# A helical minibinder on the surface of GntX

The surface covered by this binder belongs to the DNA utilization protein GntX from Clostridia, and the sequence used may represent one domain of it. The site spans short helices, strands and connecting loops, where charged side chains lie among small polar groups and exposed hydrophobic ones. A 64-residue minibinder meets it with two helices and an N-terminal loop.

Target sequence: MGHGIGKSIKYYFECLLDVLYGNSEGCILCNNPTEELICDSCEKKINFSVIEGHIQKENIKIKYYSCSYYNALVKEMIIGLKYKSDFNCGRVLVGLMKKLVLTKGIDAEYVTFVPSDSLMLKKRGYNQSEFLCKQLCQALDKTFIRCLSKQHITKDQIGLDGEGRWLNLKSSFTATNVNKIKGKKILLIDDVITTGATAFYCGKALLEKGCNEVIVLTVAKSAV

Starting binder: MDYLTPEEEELFEELLDVVDDFVEEVRKKYGLNPEEYTELDREMQKRATEYFEKYVEEERRRRQ

Computed backbone of the complex, before any changes:
């Protein structure tokens, strides 16, 4: 890599970030004055809690954790990250996930994320679970790995009943980088868990390729 | 609006692994903070995705 090229890239991105994100004077949720990303009132309303359980199907049991129930403020931050590319919402969500990992002493050798299909990447330009994973890894000094791939579900599978939704996801995920993940403990990142179907089939794909353990971590759990 | 085949998805994932390695090396060498890292990573993935889509469209035409 040439010295001039490397310097130009870093300098260019520093200038761009200063224009886009510099001089934010208010809480990202309520605009009240604060020197933090969110004010104390909004932080309290997020209602951080350690939600934990298991996803169990096909004699496979996968542990999960979530930082809160899906409330209005958490929803607003997830939407901000998802549709507005709001890096500051992402920083708050990563803070919650870091707090949970440290509180529960979650031990994993690699962190990975629930993949998006290529159509979603084309529309939005990024995968929000991937963003959360990579930022969390930097915050915890952990190593991320890209080890899951998603295939698109064809339309002829959409007309199935409720069992069909689980069946549609059953073959949607494959594990990659198998040699690196074999025998490893993997922390799988997603933004929201609902039925657990996506997290289950991601975890199953990893376990079938020889991962020792998969633990799921999400920002929120949607009330069932 | 075409979806990728399994073979094309595998190739795309390999491309993104190369992007991950490049972005991580730049982060380490130049000490990118989390915001700088995120902007580079997202821009690199966006460009790789656009390039890959064009590549796939051309390859599908050549095979007809």
């Amino acid at each position: 890599m040439g010295h001039g090229i490397g310097k130009s890239i870093k300098y260019y991105f520093e200038c761009l970030l200063d224009v886009l994100y510099g001089n934010s004077e208010g809480c990202i949720l309520c605009n009240n004055p604060t020197e933090e990303l969110i004010c104390d009132s909004c932080e309290k309303k997020i209602n951080f809690s350690v939600i934990e359980g298991h996803i169990q199907k096909e004699n496979i049991k996968i542990k999960y954790y979530s930082c809160s129930y899906y409330n209005a403020l958490v929803k607003e931050m997830i939407i901000g990250l998802k549709y507005k590319s709001d890096f500051n919402c992402g920083r708050v969500l990563v803070g919650l996930m870091k707090k949970l990992v440290l509180t529960k002493g979650i031990d994993a050798e690699y962190v990975t994320f629930v993949p998006s299909d290529s159509l979603m990447l084309k529309k939005r330009g990024y995968n929000q679970s991937e963003f959360l994973c990579k930022q969390l890894c930097q915050a915890l000094d952990k190593t991320f790995i890209r080890c899951l791939s998603k295939q698109h579900i064809t339309k002829d599978q959409i007309g199935l009943d409720g069992e069909g939704r689980w069946l549609n996801l059953k073959s949607s995920f494959t594990a990659t980088n198998v040699n690196k993940i074999k025998g490893k403990k993997i922390l799988l990142i997603d933004d929201v868990i609902t039925t657990g179907a996506t997290a289950f089939y991601c975890g199953k794909a990893l376990l079938e390729k020889g991962c020792n353990e998969v633990i799921v971590l999400t920002v929120a759990k949607s009330a069932v | 609006m075409d979806y990728l085949t399994p073979e094309e998805e595998e190739l795309f994932e390999e491309l993104l692994d190369v992007v991950d390695d490049f972005v991580e090396e730049v982060r380490k060498k130049y000490g990118l903070n989390p915001e700088e890292y995120t902007e580079l990573d997202r821009e690199m993935q966006k460009r790789a995705t656009e390039y890959f889509e064009k590549y796939v469209e051309e390859e599908r035409r050549r095979r007809q």

Every structure and every effect on binding described here is a computed prediction, with no measurement behind it. Each mutant is made from the current lead, the best design up to that point, and compared with it. All mutations are in the binder.

## Along the two helices

The first mutant combines Asp20→Glu in helix 1 with Glu35→Val and Leu40→Phe in helix 2, and it is expected to be a much weaker binder. In the starting design, Asp20 forms salt bridges with the target's Lys134 and Arg146, rests against its Phe144 and lies near the like charge of its Glu130. Glu35 touches the target's Phe87, while Leu40 has no consistent partner on GntX. The mutant cannot be placed reliably on the target. Glutamate keeps the charge at position 20 but extends it by one carbon, which may upset the salt bridges, although any of the three mutations could be responsible.

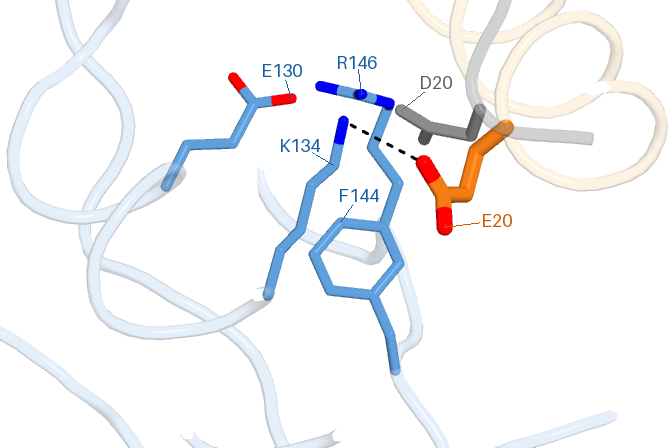
Asp20→Glu beside the target's Glu130, Lys134, Phe144 and Arg146, with the old side chain in gray, the new one in orange and target residues in blue. The close-ups each come from a single predicted structure, whose polar contacts are dashed; the description keeps to bonds found in a majority of the models.

With Glu39→Ala, in helix 2, predicted binding is essentially unchanged. The binder shifts on the target, but neither side chain makes a lasting contact with it. The acid at this position appears dispensable, and the starting design remains the current lead.

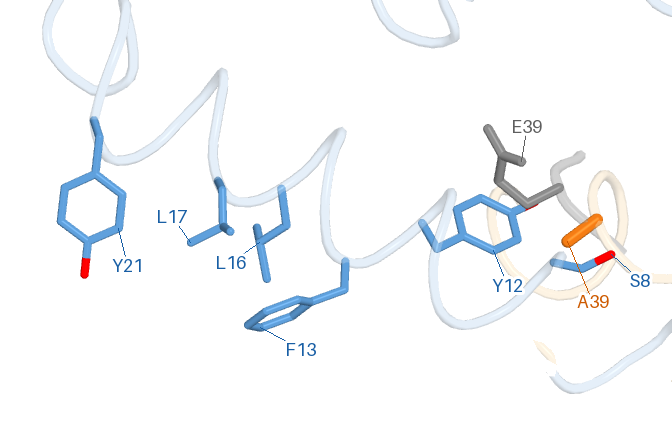
Glu39→Ala with target residues including Tyr12, Phe13, Leu16 and Leu17.

Phe12→His, Glu13→Asp and Phe22→Leu, all in helix 1, together bring a large predicted loss. Phe12 originally lies against the target's Ser118 and Leu121, and Glu13 against its Ser149; Phe22 has no regular contact with GntX. No dependable arrangement of the complex emerges for the mutant. A more polar histidine may be a poor neighbor for Leu121, but the shorter acid at 13 or an effect of Leu22 on the binder's fold could also contribute.

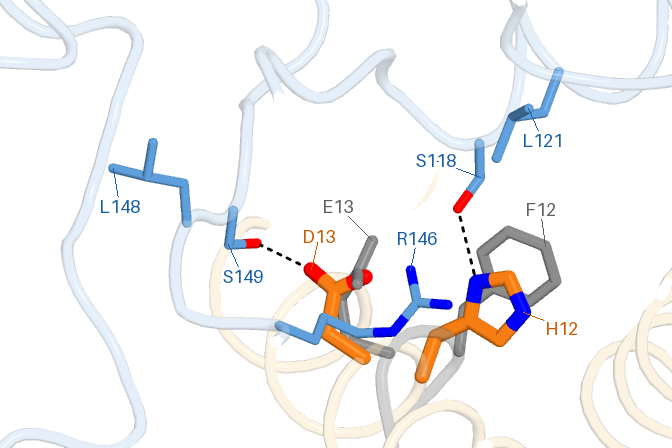
Glu13→Asp and Phe12→His with the target's Ser118, Leu121, Arg146, Leu148 and Ser149.

## Beside Arg146 and Lys134

Leu16→Met, in helix 1, comes out about level in the prediction. Both side chains lie against the target's Arg146, whose hydrocarbon stem can serve as a nonpolar surface. The binder moves, bringing its Asp41 into closer contact with the target's Lys134 while its Tyr3 leaves the target's Leu119. Flexible methionine seems an adequate substitute, but the current lead keeps leucine.

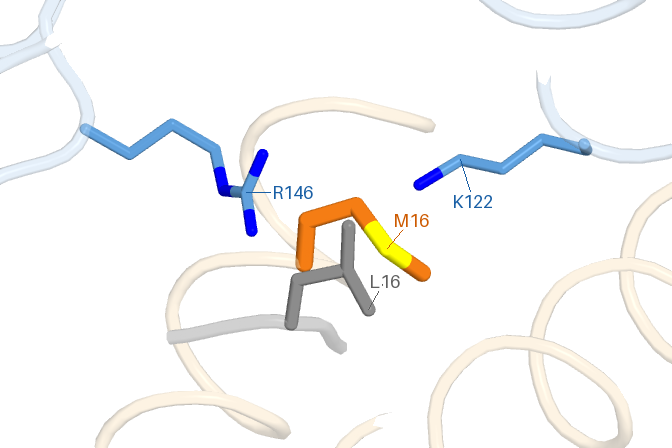
Leu16→Met with the target's Lys122 and Arg146.

The Asp41→Pro mutant is far less likely to bind, by the model. Asp41 sits in helix 2 and forms a salt bridge with the target's Lys134, close to its Glu130. With proline, the binder's position becomes uncertain. Proline removes the charge and lacks the backbone NH needed for helical hydrogen bonding, so both the interface and the helix may suffer.

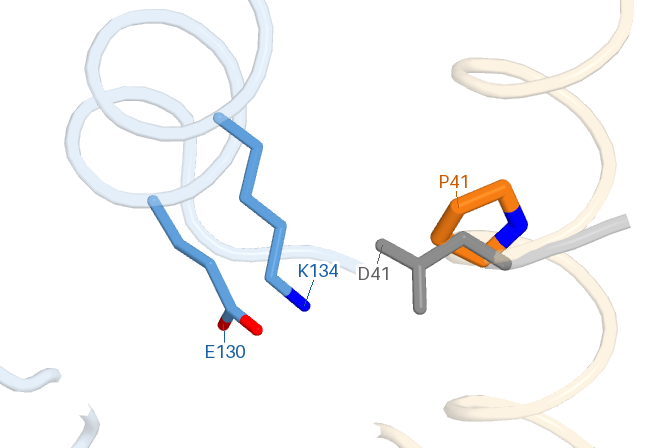
Asp41→Pro, laid onto the earlier design's pose, with the target's Glu130 and Lys134.

For Leu16→Ile, predicted binding is sharply reduced. Leucine's contact with the target's Arg146 gives way to a complex that the model cannot resolve with any certainty. Isoleucine has the same composition as leucine but branches at the β-carbon, next to the backbone. Since methionine is tolerated, the likely problem is this early branch, which is less favorable in a helix and may fit poorly against the arginine.

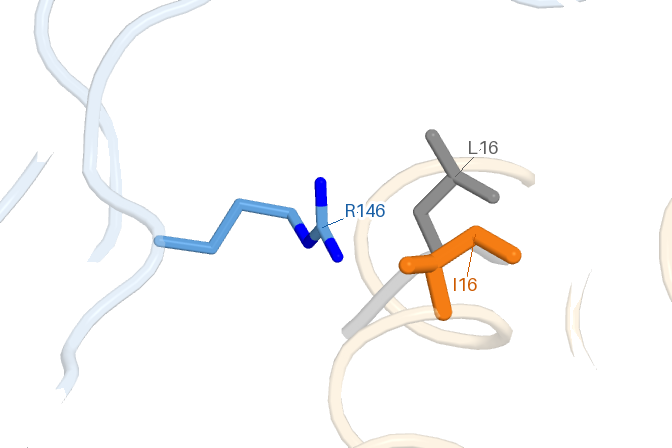
Leu16→Ile with the target's Arg146.

## The N-terminal loop and its neighbors

Leu4→Phe, in the N-terminal loop, gives a predicted gain. Leucine touches the target's Ser118, and phenylalanine keeps that partner as the binder settles into a different position. A broad, flat ring may cover this spot better, although the contacts alone do not explain the improvement. This mutant becomes the current lead.

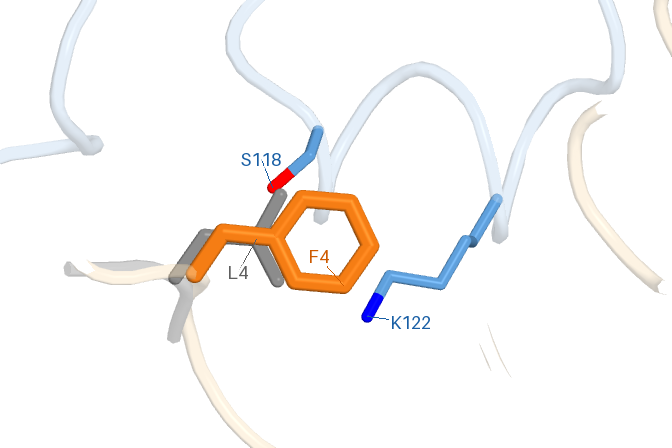
Leu4→Phe with the target's Ser118 and Lys122.

Changing the same position again, Phe4→Glu, puts the binder far behind in the prediction. The ring lay against the target's Ser118, whereas the glutamate mutant finds no well-defined placement. Taken with leucine and phenylalanine, this suggests that the position needs nonpolar bulk, which a charged side chain that prefers water does not supply. Phe4 stays.

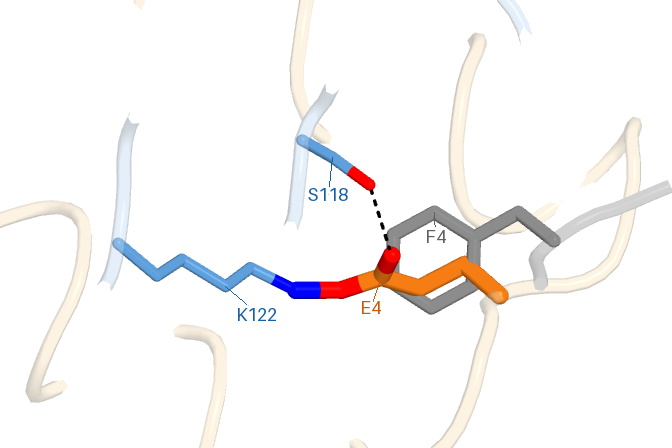
Phe4→Glu with the target's Ser118 and Lys122.

A mutant carrying Tyr3→Gln in the loop, with Glu9→Ser and Glu13→Lys in helix 1, is expected to bind much more weakly. In the current lead, Tyr3 lies against the target's Leu119 and His152, and Glu9 hydrogen-bonds to its Ser118. Glu13 now forms a salt bridge with the target's Arg146 as well as touching Ser149. The mutant's place on GntX is unresolved. It loses an aromatic ring, shortens a hydrogen-bonding side chain and introduces a positive charge near an arginine. Each is a plausible cost, and their effects cannot be separated.

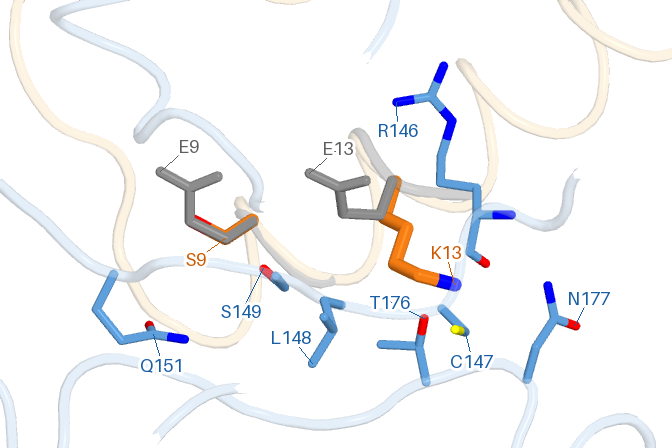
Glu13→Lys and Glu9→Ser, laid onto the earlier design's pose, with target residues including Arg146, Ser149, Gln151 and Thr176.

## The aspartates facing Lys134

Asp41→Trp produces a large predicted loss. The aspartate was paired with the target's Lys134, and with tryptophan the model offers no trustworthy complex. Tryptophan fits a helix more readily than proline does, so the two results point toward what they share, the loss of the salt bridge. Crowding by the large indole ring may add to the cost.

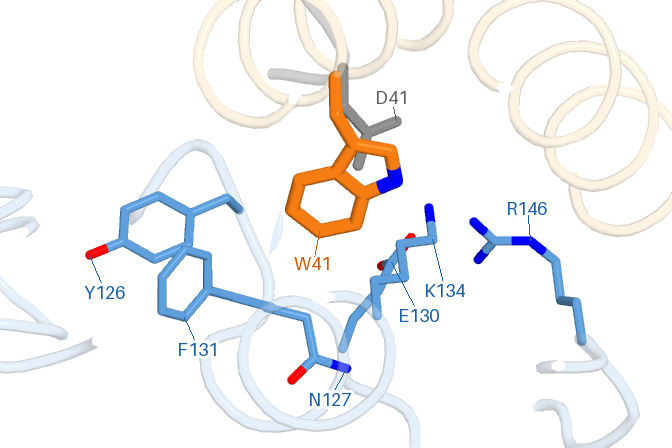
Asp41→Trp, laid onto the earlier design's pose, with target residues including Tyr126, Glu130, Phe131 and Lys134.

With Asp20→Ser, predicted binding is greatly reduced. Serine hydrogen-bonds to the target's Lys134, but the salt bridges to Lys134 and Arg146 and the contact with Phe144 are gone. The binder's Asp17 comes to rest against Arg146. Neither this new contact nor relief from the like charge of the target's Glu130 makes up the difference, which suggests that a carboxylate between the two basic side chains is central to recognition. The current lead retains both aspartates.

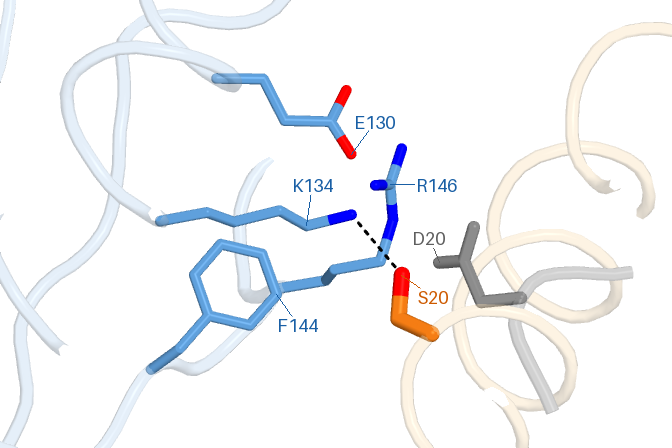
Asp20→Ser with the target's Glu130, Lys134, Phe144 and Arg146.

## Around Ser118, Ser149 and Phe87

Glu13→Asn comes out ahead in the prediction. Glutamate formed a salt bridge with the target's Arg146 and touched its Ser149. Asparagine instead lies against Arg146 and hydrogen-bonds to the target's Thr176, while the binder's Glu9 gains a hydrogen bond to the backbone of the target's Ser118. This salt bridge thus appears replaceable, perhaps because a shorter, neutral side chain lets helix 1 seat better. Asn13 joins Phe4 in the current lead.

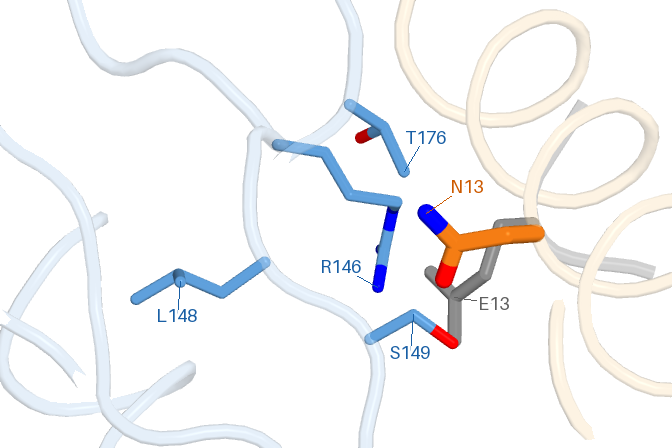
Glu13→Asn with the target's Arg146, Leu148, Ser149 and Thr176.

Thr5→Ser, in the N-terminal loop, makes no appreciable difference to predicted binding. Both residues only graze the target's Gln151, so threonine's extra methyl group probably contributes little. The mutation is not carried forward.

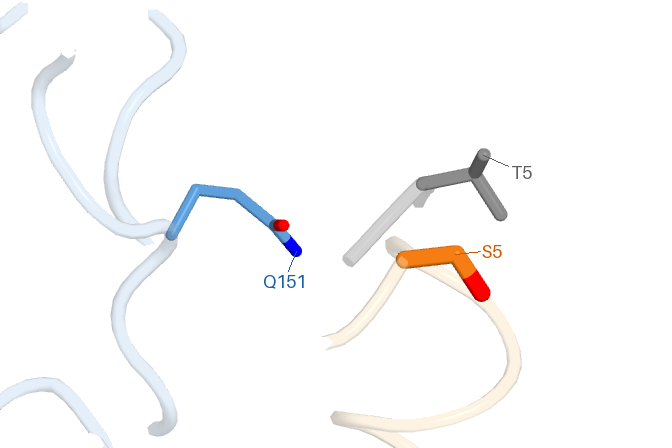
Thr5→Ser with the target's Gln151.

When Thr5→Phe, Phe12→Trp and Asn13→Thr are made together, predicted binding is improved. Phe5 loses the faint contact with the target's Gln151 and finds no stable replacement. Trp12 keeps phenylalanine's partners on the target, Ser118 and Leu121, and also reaches Asp117. Thr13 stays against Arg146 and exchanges the hydrogen bond to Thr176 for one to Ser149, which it also lies against.

The binder shifts as well. Its Tyr3 meets the target's Thr154 and leaves Leu119, its Glu9 gains a contact with Asp117 and a backbone hydrogen bond with Ser149, and its Glu53 rests less closely against Lys122. The larger ring and the compact hydroxyl side chain are plausible contributors, but no mutation is tested alone. All three pass into the current lead.

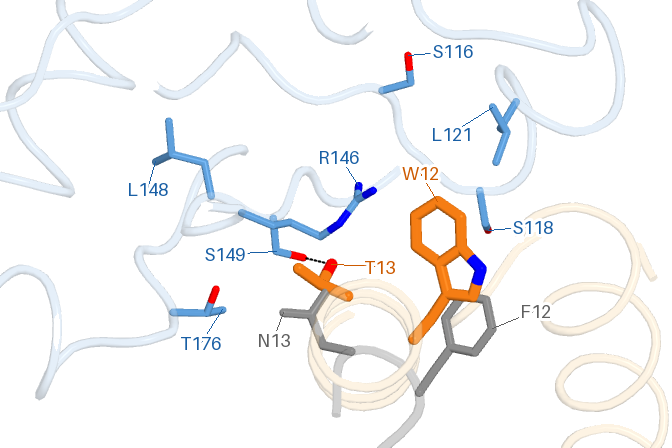
Asn13→Thr and Phe12→Trp with target residues including Ser118, Leu121, Arg146, Ser149 and Thr176.

Glu35→Leu, in helix 2, leaves predicted binding about where it was. Both side chains touch the target's Phe87. Leucine might seem the more natural partner for an aromatic ring, but glutamate's methylene groups may already provide the contact available here. Glu35 is retained.

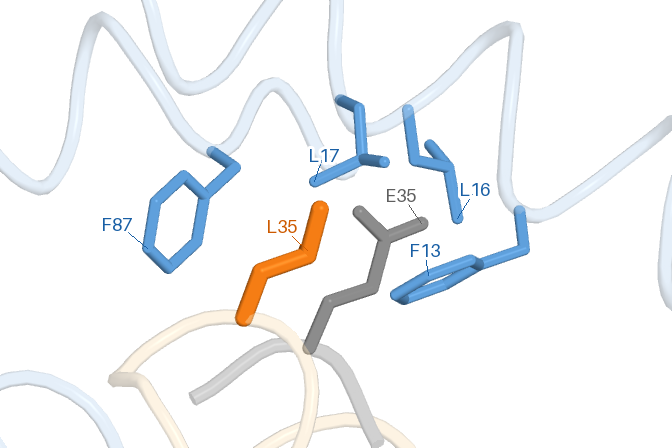
Glu35→Leu with the target's Phe13, Leu16, Leu17 and Phe87.

## The assembled interface

The best design overall carries Leu4→Phe, Thr5→Phe, Phe12→Trp and Glu13→Thr. It is expected to be a much stronger binder than the starting design, and its interface is modelled with confidence.

Final binder: MDYFFPEEEELWTELLDVVDDFVEEVRKKYGLNPEEYTELDREMQKRATEYFEKYVEEERRRRQ

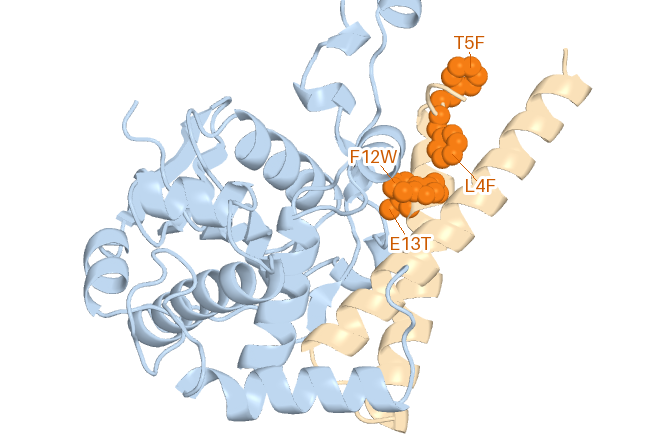
The final complex, with the target in pale blue, the binder in pale orange and side chains that differ from the start as orange spheres.

The predictions favor aspartates at binder positions 20 and 41, both paired with the target's Lys134, with Asp20 also engaging Arg146. They favor phenylalanine at 4 against the target's Ser118, and a large aromatic ring at 12 beside Ser118 and Leu121. Position 13 does best with a short, neutral hydrogen-bonding side chain, and position 16 accepts leucine or methionine against Arg146. The evidence for Trp12 and Thr13 comes from a combined mutant.

Positions 5, 35 and 39 appear more permissive. Helix 2 also supplies hydrogen bonds from Thr38 to the target's Gln135 and from Gln45 to its Glu130, though their importance is untested. The predictions argue against glutamate at 4, β-branched isoleucine at 16, and giving up the carboxylate at either 20 or 41.